Scientist: How does a binder grip a mostly helical surface where charged and polar side chains sit beside leucines and a phenylalanine? That is the problem posed by our target, a bacterial TfoX C-terminal domain-containing protein.

The target sequence is: MELTDLPNIGPKLAENLCRVGVTTPEQLRELGAQESFLRIRAQVDPTACFHQLTALAGAEDGIPKKALSQEKKAALRTFFDSL

The starting binder, a nanobody, is: EVQLVESGGGLVQAGDSLRLSCTASGRTSVYFAMAWFRQAPGKEREFVSVILRFLGSTDYADSVRGRFSISADSAKNTVYLQMNSLKPEDTAVYYCAVGASARLDLLRRPENLDHWGQGTQVTVSS

Structure prediction before any mutation:
Amino acid sequence: MELTDLPNIGPKLAENLCRVGVTTPEQLRELGAQESFLRIRAQVDPTACFHQLTALAGAEDGIPKKALSQEKKAALRTFFDSL
Amino acid sequence: EVQLVESGGGLVQAGDSLRLSCTASGRTSVYFAMAWFRQAPGKEREFVSVILRFLGSTDYADSVRGRFSISADSAKNTVYLQMNSLKPEDTAVYYCAVGASARLDLLRRPENLDHWGQGTQVTVSS
Repeated sequence: MELTDLPNIGPKLAENLCRVGVTTPEQLRELGAQESFLRIRAQVDPTACFHQLTALAGAEDGIPKKALSQEKKAALRTFFDSL
Repeated sequence: EVQLVESGGGLVQAGDSLRLSCTASGRTSVYFAMAWFRQAPGKEREFVSVILRFLGSTDYADSVRGRFSISADSAKNTVYLQMNSLKPEDTAVYYCAVGASARLDLLRRPENLDHWGQGTQVTVSS
């Protein structure tokens, strides 16, 4: 199974994940959206935005990012703003 | 909804060790940090330790530094607290908590934690 088979994961985000050592959906779930996001922001794209974080969180859960609950979005916002 | 289940509490003698576990329910979690707090009879809930799950970055209350060790198994959504050289003053209900912040200094404050477990009793007799 490829990263691009996950919801929210297009070719560019899949490439960025691969560059930080996350090459499979299983690895994404093991590492988690927040750690994957931090690695991308530190090593690949310092401008990675909140939208990319929600894309990763949805992909980890196997759902479209728009389907993330308000509680999960709020927690992701708290995480993002604390960086 | 996130649920936290602590285990490993009990009655021990001063100088003994205990290992607490806390498992978060669910395959995914948006909470970046897992922490331990404790509450002794008649006291406010106080910070014990925190870990940022994947970096291994940790912090400890001064009263437990060098004796307690926090670790995480991210594959199992589980955090552990190894408590060595236990003292009677370590007697408390120990609570697991999760928080969304990545800042260790904020996570020392109970109001910045988002979900709490039911607690597990640790009693250290002399």

Colleague: Covering nonpolar surface is generally favorable, but polar groups that lose their water need new partners. Every structure and binding outcome here is computed rather than measured. Numbering is sequential along each chain, with no antibody scheme.

In the binder's CDR1 loop, Val30 rests against target Lys72, Ala75 and Leu76, Tyr31 hydrogen-bonds to target Glu71, and Phe32 meets target Gln34 and Phe79. Its CDR3 loop lies along the target from Glu71 to Ser82.

Scientist: Would you expect the binder mutations p.Thr28Met/p.Leu55Asn to destabilise the complex?

Colleague: Yes, it is likely much less stable. In the parent sequence, meaning the best design so far, CDR1 Thr28 has no steady contact and CDR2 Leu55 only grazes target Glu35. The candidate cannot be placed reliably, so contacts don't explain the loss.

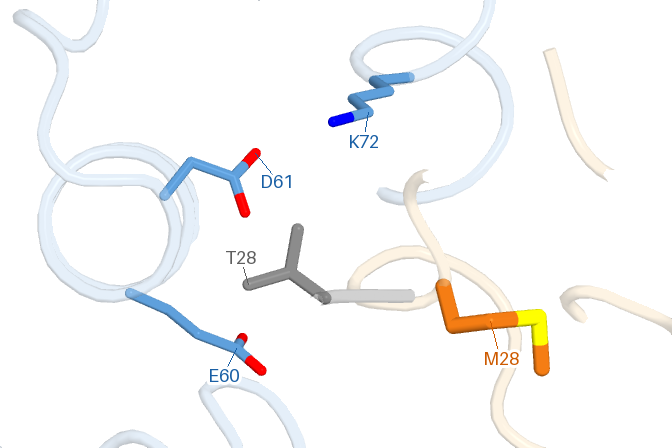
Mutation p.Thr28Met is overlaid on the earlier pose near target Glu60, Asp61 and Lys72, with the old side chain gray, the new one orange and target residues blue. In every panel, a dashed line is a polar contact in that particular model; the discussion ignores those that don't recur across predictions.

Scientist: Does p.Phe54Leu strengthen binding?

Colleague: No, predicted binding stays about the same. In CDR2, Phe54 has no consistent partner, whereas leucine lies against target Glu35. That contact apparently adds little, and the parent sequence stays.

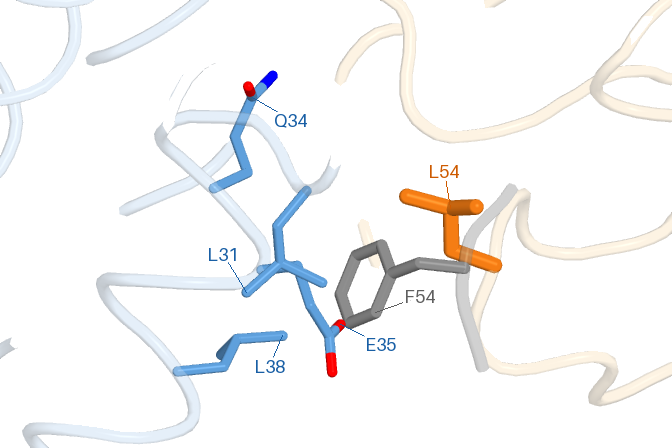
Mutation p.Phe54Leu is shown with target Leu31, Gln34, Glu35 and Leu38.

Scientist: Summarise the binding consequence of p.Arg27Asp/p.Ser101Ala.

Colleague: Greatly enhanced binding is predicted, and this becomes the parent sequence. In CDR1, Arg27 has no steady contact, but Asp27 lies against target Lys72 and forms a salt bridge with it, despite the like charge of target Asp61 nearby. In CDR3, Ala101 brushes target Thr78 and Ser82, as serine does, plus Phe79. The charge pairing is a plausible cause, though the two mutations arrive together.

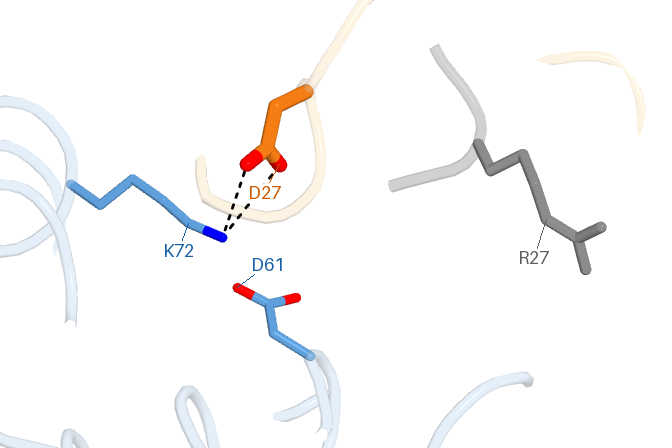
Mutation p.Arg27Asp appears beside target Asp61 and Lys72, with the old binder overlaid on the new pose.

Scientist: Tighter or looser binding after p.Asp27Glu/p.Tyr31Ser?

Colleague: Looser, by prediction. Binder Glu27 keeps the negative charge but loses the salt bridge and sits near the target's acidic Glu71. Binder Ser31 gives up tyrosine's hydrogen bond to that glutamate and only skims target Gln34. Binder Val30 also loses its hold on target Gln34 and Leu76, suggesting that the loop shifts.

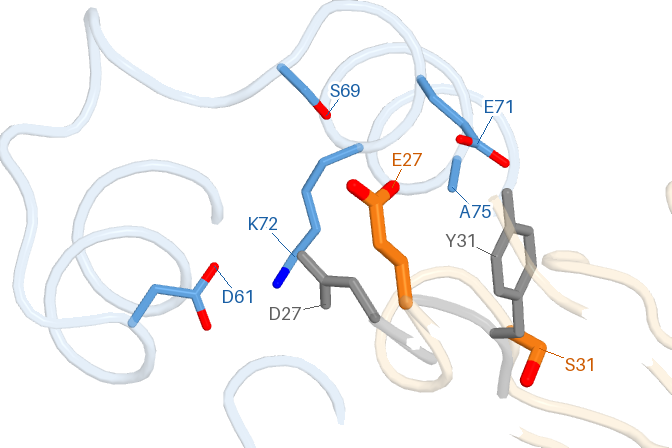
Mutations p.Asp27Glu/p.Tyr31Ser are shown with target Asp61, Glu71 and Lys72.

Scientist: Would you tag p.Ala101Gln/p.His115Asn as better, worse or a tie?

Colleague: Worse, by a wide predicted margin. Binder Gln101 turns a light touch into a hydrogen bond with target Ser82, while replacing His115, also in CDR3, removes one with target Glu71. The lost bond may matter more, or glutamine may fit poorly.

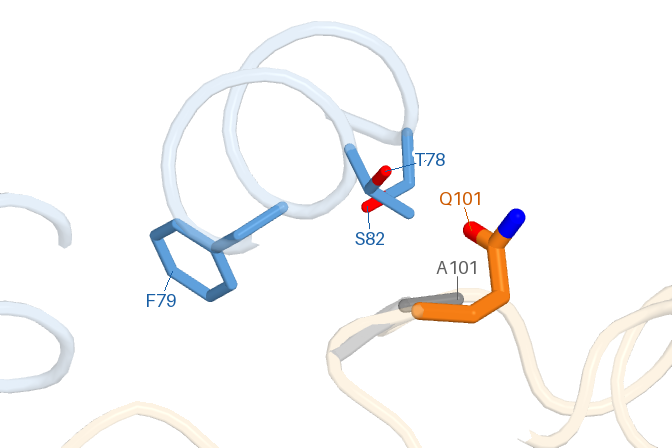
Mutation p.Ala101Gln is shown with target Thr78, Phe79 and Ser82.

Scientist: Would you expect p.Ala100Phe to destabilise the complex?

Colleague: Yes, it is likely strongly destabilised. The ring meets the same target residues as this CDR3 alanine, Ala75 and Thr78, while binder Ser29 loses its backbone hydrogen bond to target Gln34. Extra bulk against the helix may displace CDR1.

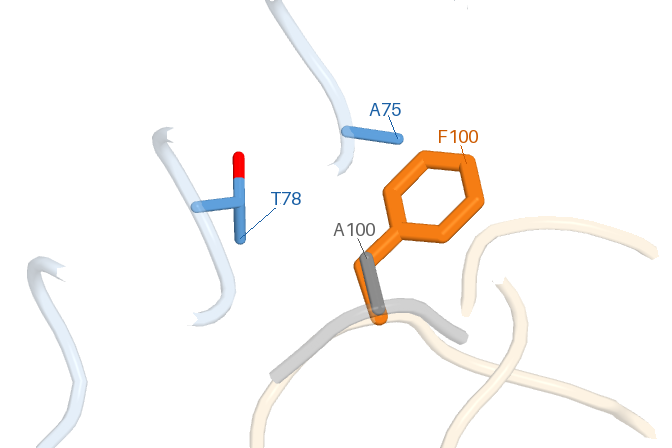
Mutation p.Ala100Phe appears beside target Ala75 and Thr78.

Scientist: Does p.Ser29Asn/p.Phe54Trp strengthen binding?

Colleague: Yes, predicted binding is stronger, and both mutations join the parent sequence. In CDR1, Asn29 keeps serine's backbone bond to target Gln34 and adds hydrogen bonds to target Glu60, Asp61 and Lys72. An amide both donates and accepts, which probably suits this mix of charges. Binder Trp54 grazes target Glu30 and Leu31, as phenylalanine does in the preceding design, plus Glu35. Neither mutation can take sole credit.

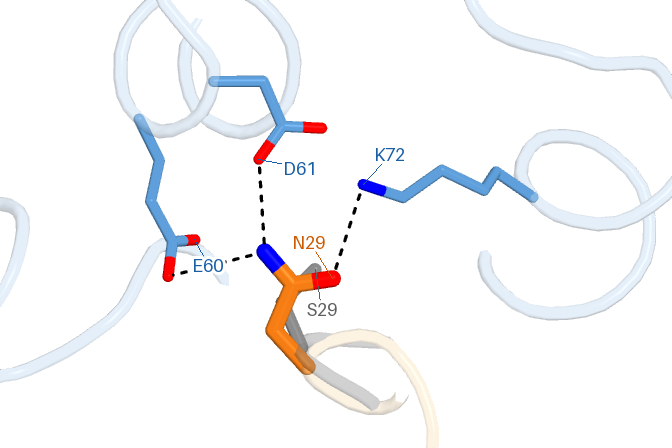
Mutation p.Ser29Asn is shown with target Glu60, Asp61 and Lys72.

Scientist: Sum up what p.Phe32Tyr/p.Ala100Ile does to binding.

Colleague: Sharply reduced binding is expected. In the parent sequence, Phe32 nestles against target Gln34, Leu38 and Phe79, and Ala100 against target Ala75 and Thr78. Both side chains grow, so crowding is possible, but the candidate has no dependable pose to show it.

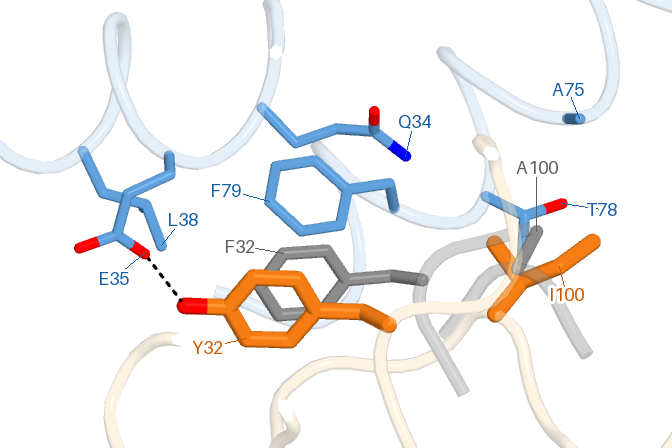
Mutations p.Phe32Tyr/p.Ala100Ile appear with target Gln34, Leu38, Ala75, Thr78 and Phe79.

Scientist: Tighter or looser after p.Asn29Gln?

Colleague: Looser, as modelled. Binder Gln29 keeps the bonds to target Gln34 and Glu60 but loses those to Asp61 and Lys72. One extra methylene apparently carries the amide past the spot where it can serve all its partners.

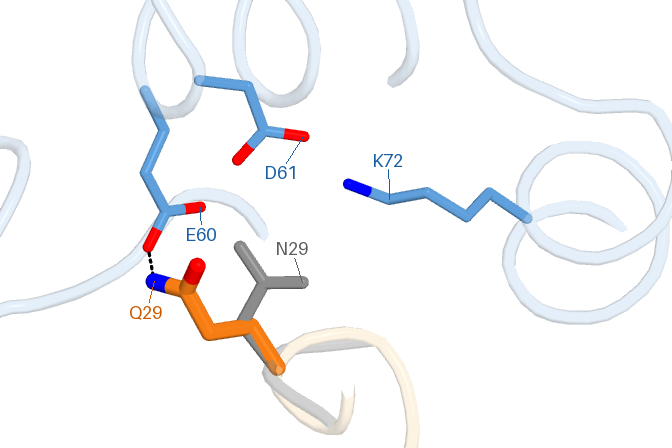
Mutation p.Asn29Gln is shown with target Glu60, Asp61 and Lys72.

Scientist: Better, worse or a tie for p.Asp27Trp?

Colleague: Far worse, the prediction says. Tryptophan forfeits the salt bridge to target Lys72 and finds no lasting contact, while binder Asn29 loses its bond to target Asp61. This single mutation supports a role for the binder's aspartate that bulk cannot fill.

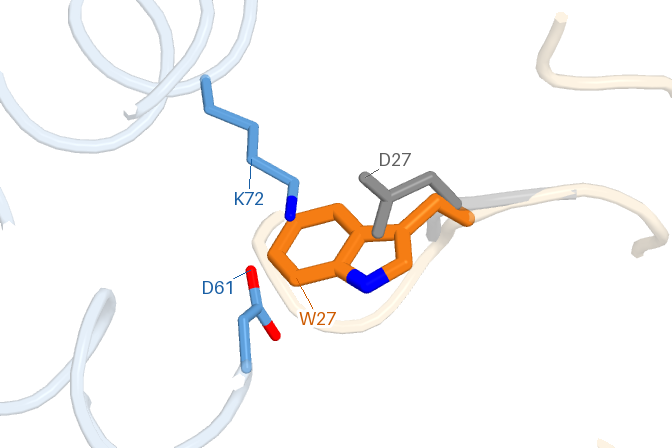
Mutation p.Asp27Trp appears beside target Asp61 and Lys72.

Scientist: Would you expect p.Leu55Lys to destabilise the complex?

Colleague: No, the complex is likely stabilised, and the mutation enters the parent sequence. Where leucine only brushes target Glu35, the CDR2 lysine settles against it. A positive charge plausibly suits that acidic neighbour, although no salt bridge is modelled.

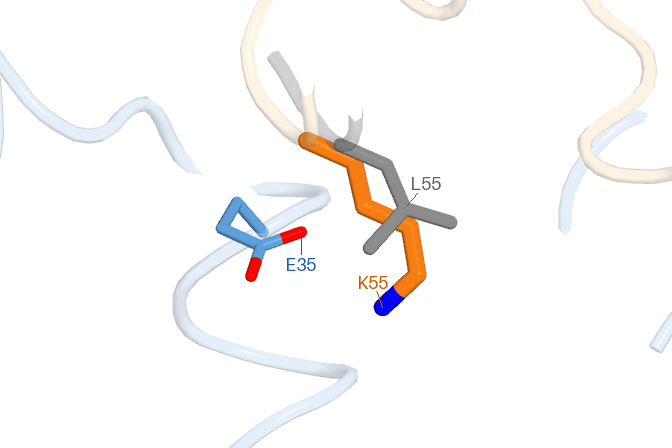
Mutation p.Leu55Lys is shown with target Glu35.

Scientist: Does p.Ala101Ser/p.Arg103Leu strengthen binding?

Colleague: No, predicted binding gets much weaker. In the parent sequence's CDR3, Ala101 skims target Thr78, Phe79 and Ser82, and Arg103 leans on that serine. The candidate adds a hydroxyl and removes a charge, but its placement is too uncertain to reveal which matters.

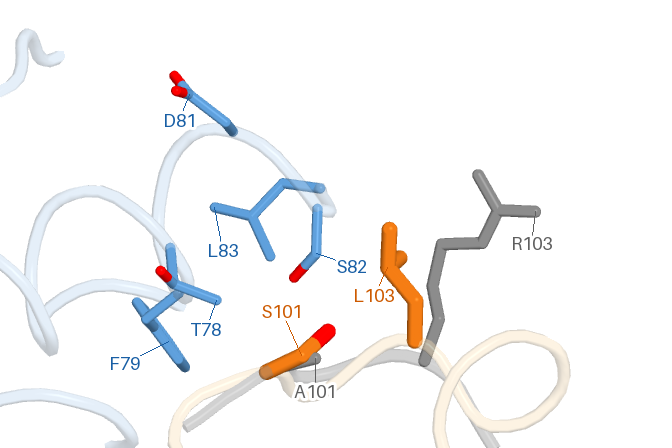
Mutations p.Ala101Ser/p.Arg103Leu are overlaid on the earlier pose near target Thr78, Phe79, Asp81 and Ser82.

Scientist: Summarise the effect of p.Asp27Leu/p.Ala101Asn.

Colleague: Greatly reduced binding is predicted. Leucine cannot form aspartate's salt bridge with target Lys72, and asparagine puts a larger polar group where alanine lightly meets the target. Either could hurt, and there is no trustworthy pose to decide between them.

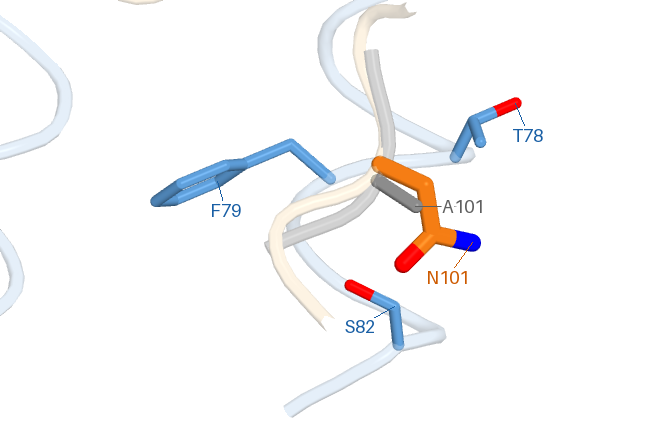
Mutation p.Ala101Asn is overlaid on the earlier pose near target Thr78, Phe79 and Ser82.

Scientist: Tighter or looser with p.Phe32Tyr alone?

Colleague: Looser, by prediction. Binder Tyr32 keeps target Gln34 and Phe79 and gains a hydrogen bond to Glu35, but loses Leu38. Binder Trp54 gains contact with target Glu35, while binder Asn29 loses its bond to target Lys72. The hydroxyl's new bond seemingly fails to repay the disturbance.

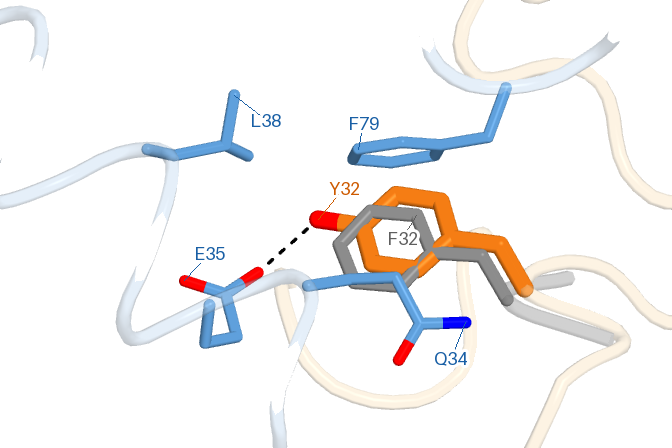
Mutation p.Phe32Tyr is shown with target Gln34, Glu35, Leu38 and Phe79.

Scientist: Tag p.Asp27Arg/p.Phe32Leu as better, worse or a tie.

Colleague: Worse, with a large computed loss. Binder Arg27 has no steady partner in place of target Lys72, and binder Leu32 keeps target Gln34 but misses Leu38 and Phae79. Binder Trp54 now reaches that phenylalanine, while binder Asn29 loses its backbone bond to target Gln34. Lost charge pairing and lost packing may both contribute.

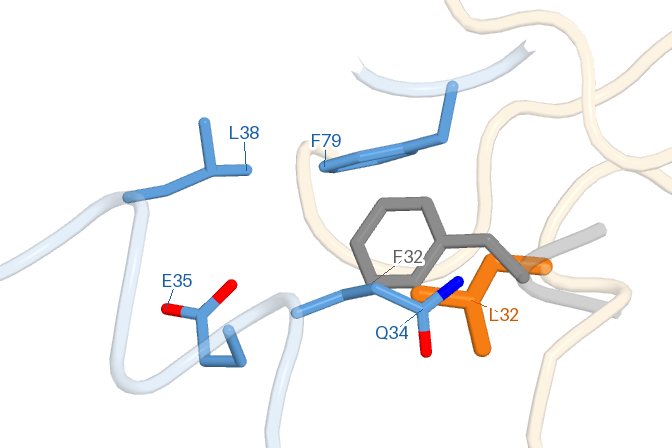
Mutation p.Phe32Leu appears with target Gln34, Glu35, Leu38 and Phe79.

Scientist: Would you expect p.Asn29Arg/p.Arg103Lys to destabilise the complex?

Colleague: Yes, severe destabilisation is likely. Binder Arg29 forms a salt bridge with target Glu60 and bonds to the backbone of the target's own Arg29, but asparagine's hydrogen-bond network is gone. Binder Lys103 rests on target Ser82 as arginine does. The lost network is a reasonable suspect, though neither mutation is isolated.

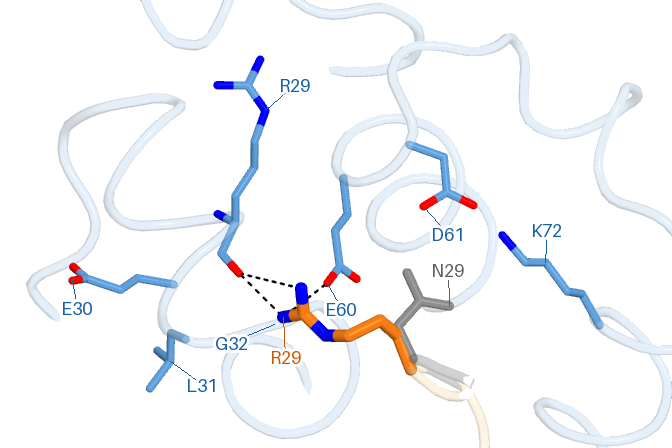
Mutation p.Asn29Arg is shown with target Arg29, Glu60, Asp61 and Lys72.

Scientist: Does p.Asp27Val strengthen binding?

Colleague: No, modelled binding is far weaker. Valine still lies against target Lys72, but without the salt bridge. Binder Tyr31 gains contact with target Ala75, and binder Asn29 loses its backbone bond to target Gln34. Touching the lysine appears to be no substitute for pairing with its charge.

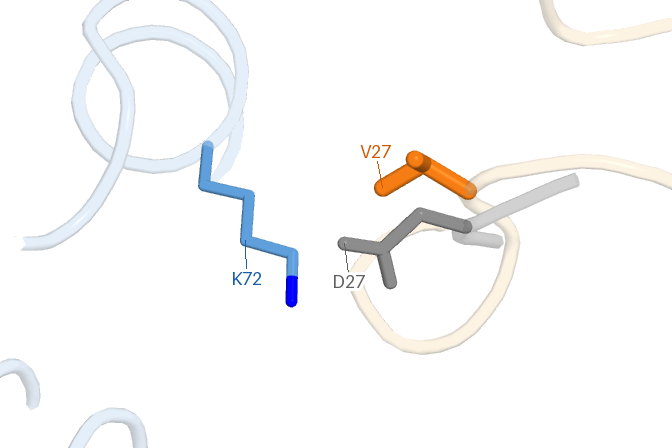
Mutation p.Asp27Val appears beside target Lys72.

Scientist: What is the binding consequence of p.Tyr31Gly?

Colleague: Much reduced binding is expected. Glycine loses the hydrogen bond to target Glu71, and binder Asp27 leaves target Lys72 and ends up near that same glutamate. Binder Asn29 and Val30 gain packing against target Lys72 and Glu71 respectively. The tyrosine probably helps hold the whole loop in register.

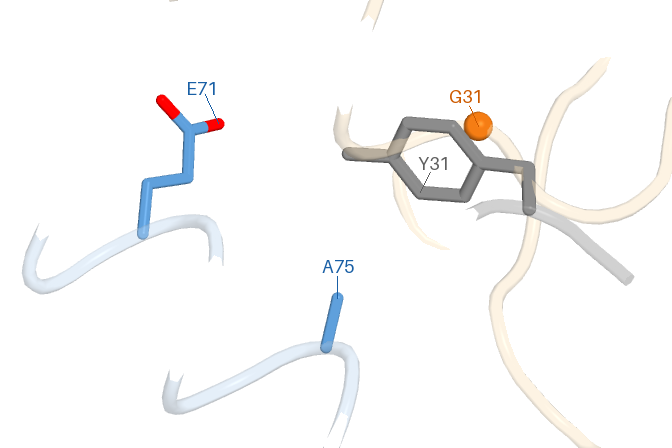
Mutation p.Tyr31Gly is shown with target Glu71 and Ala75.

Scientist: Tighter or looser after p.Asp27Leu/p.Phe32Trp?

Colleague: Far looser, as predicted. Leucine removes the charge that pairs with target Lys72, and tryptophan may be too large for phenylalanine's place against target Gln34, Leu38 and Phe79. With no reliable pose, both explanations remain inferences.

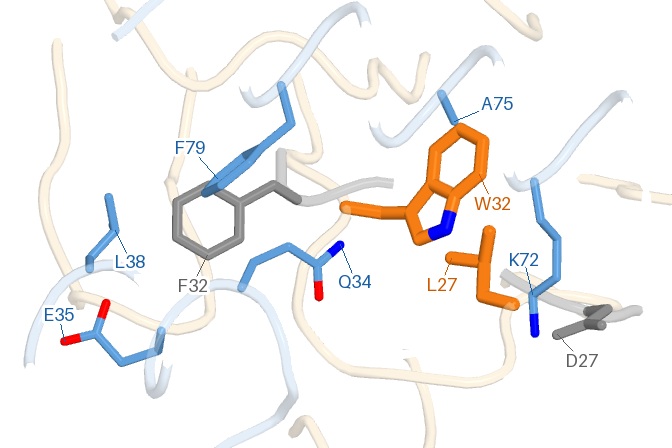
Mutations p.Asp27Leu/p.Phe32Trp are overlaid on the earlier pose near target Gln34, Leu38, Lys72 and Phe79.

Scientist: Which design is best overall?

Colleague: The one carrying p.Arg27Asp/p.Ser29Asn/p.Phe54Trp/p.Leu55Lys/p.Ser101Ala. It is predicted to bind far better than the start, with a confidently modelled interface.

Its sequence is: EVQLVESGGGLVQAGDSLRLSCTASGDTNVYFAMAWFRQAPGKEREFVSVILRWKGSTDYADSVRGRFSISADSAKNTVYLQMNSLKPEDTAVYYCAVGAAARLDLLRRPENLDHWGQGTQVTVSS

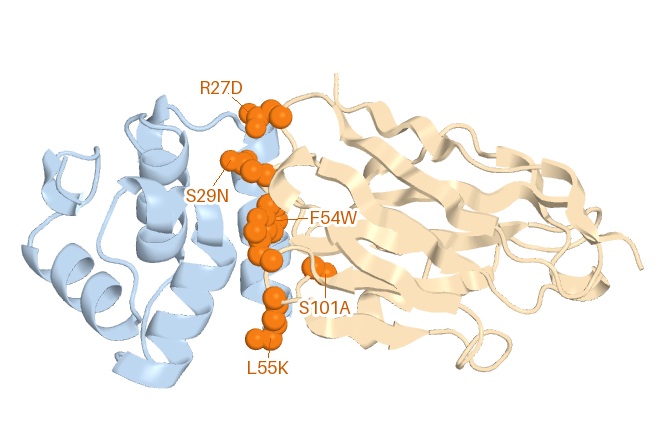
The whole final complex shows the target in pale blue and the binder in pale orange, with side chains that differ from the start as orange spheres.

Scientist: So what does this target want from a binder?

Colleague: The predictions favor a precisely fitted CDR1. That means a short acid, Asp27, for target Lys72; a short amide, Asn29, for target Glu60, Asp61 and Lys72; Tyr31 to bond with target Glu71; and a plain aromatic ring, Phe32, against target Gln34, Leu38 and Phe79. Binder Val30 and Ala102 add packing and backbone bonds, though neither is varied.

In CDR2, they favor Lys55 beside target Glu35, while Trp54 rests on target Leu31 with its own contribution unresolved. In CDR3, they favor a small Ala100 against target Ala75 and Thr78. Binder Ala101, Arg103 and His115 also seem worth keeping, although that evidence comes only from paired mutations.

They disfavor removing the binder's acid at 27, lengthening its amide at 29, stripping the ring from 31, adding a hydroxyl at 32 or adding bulk at 100. A new hydrogen bond or salt bridge can accompany weaker predicted binding, so weigh each against the contacts it displaces.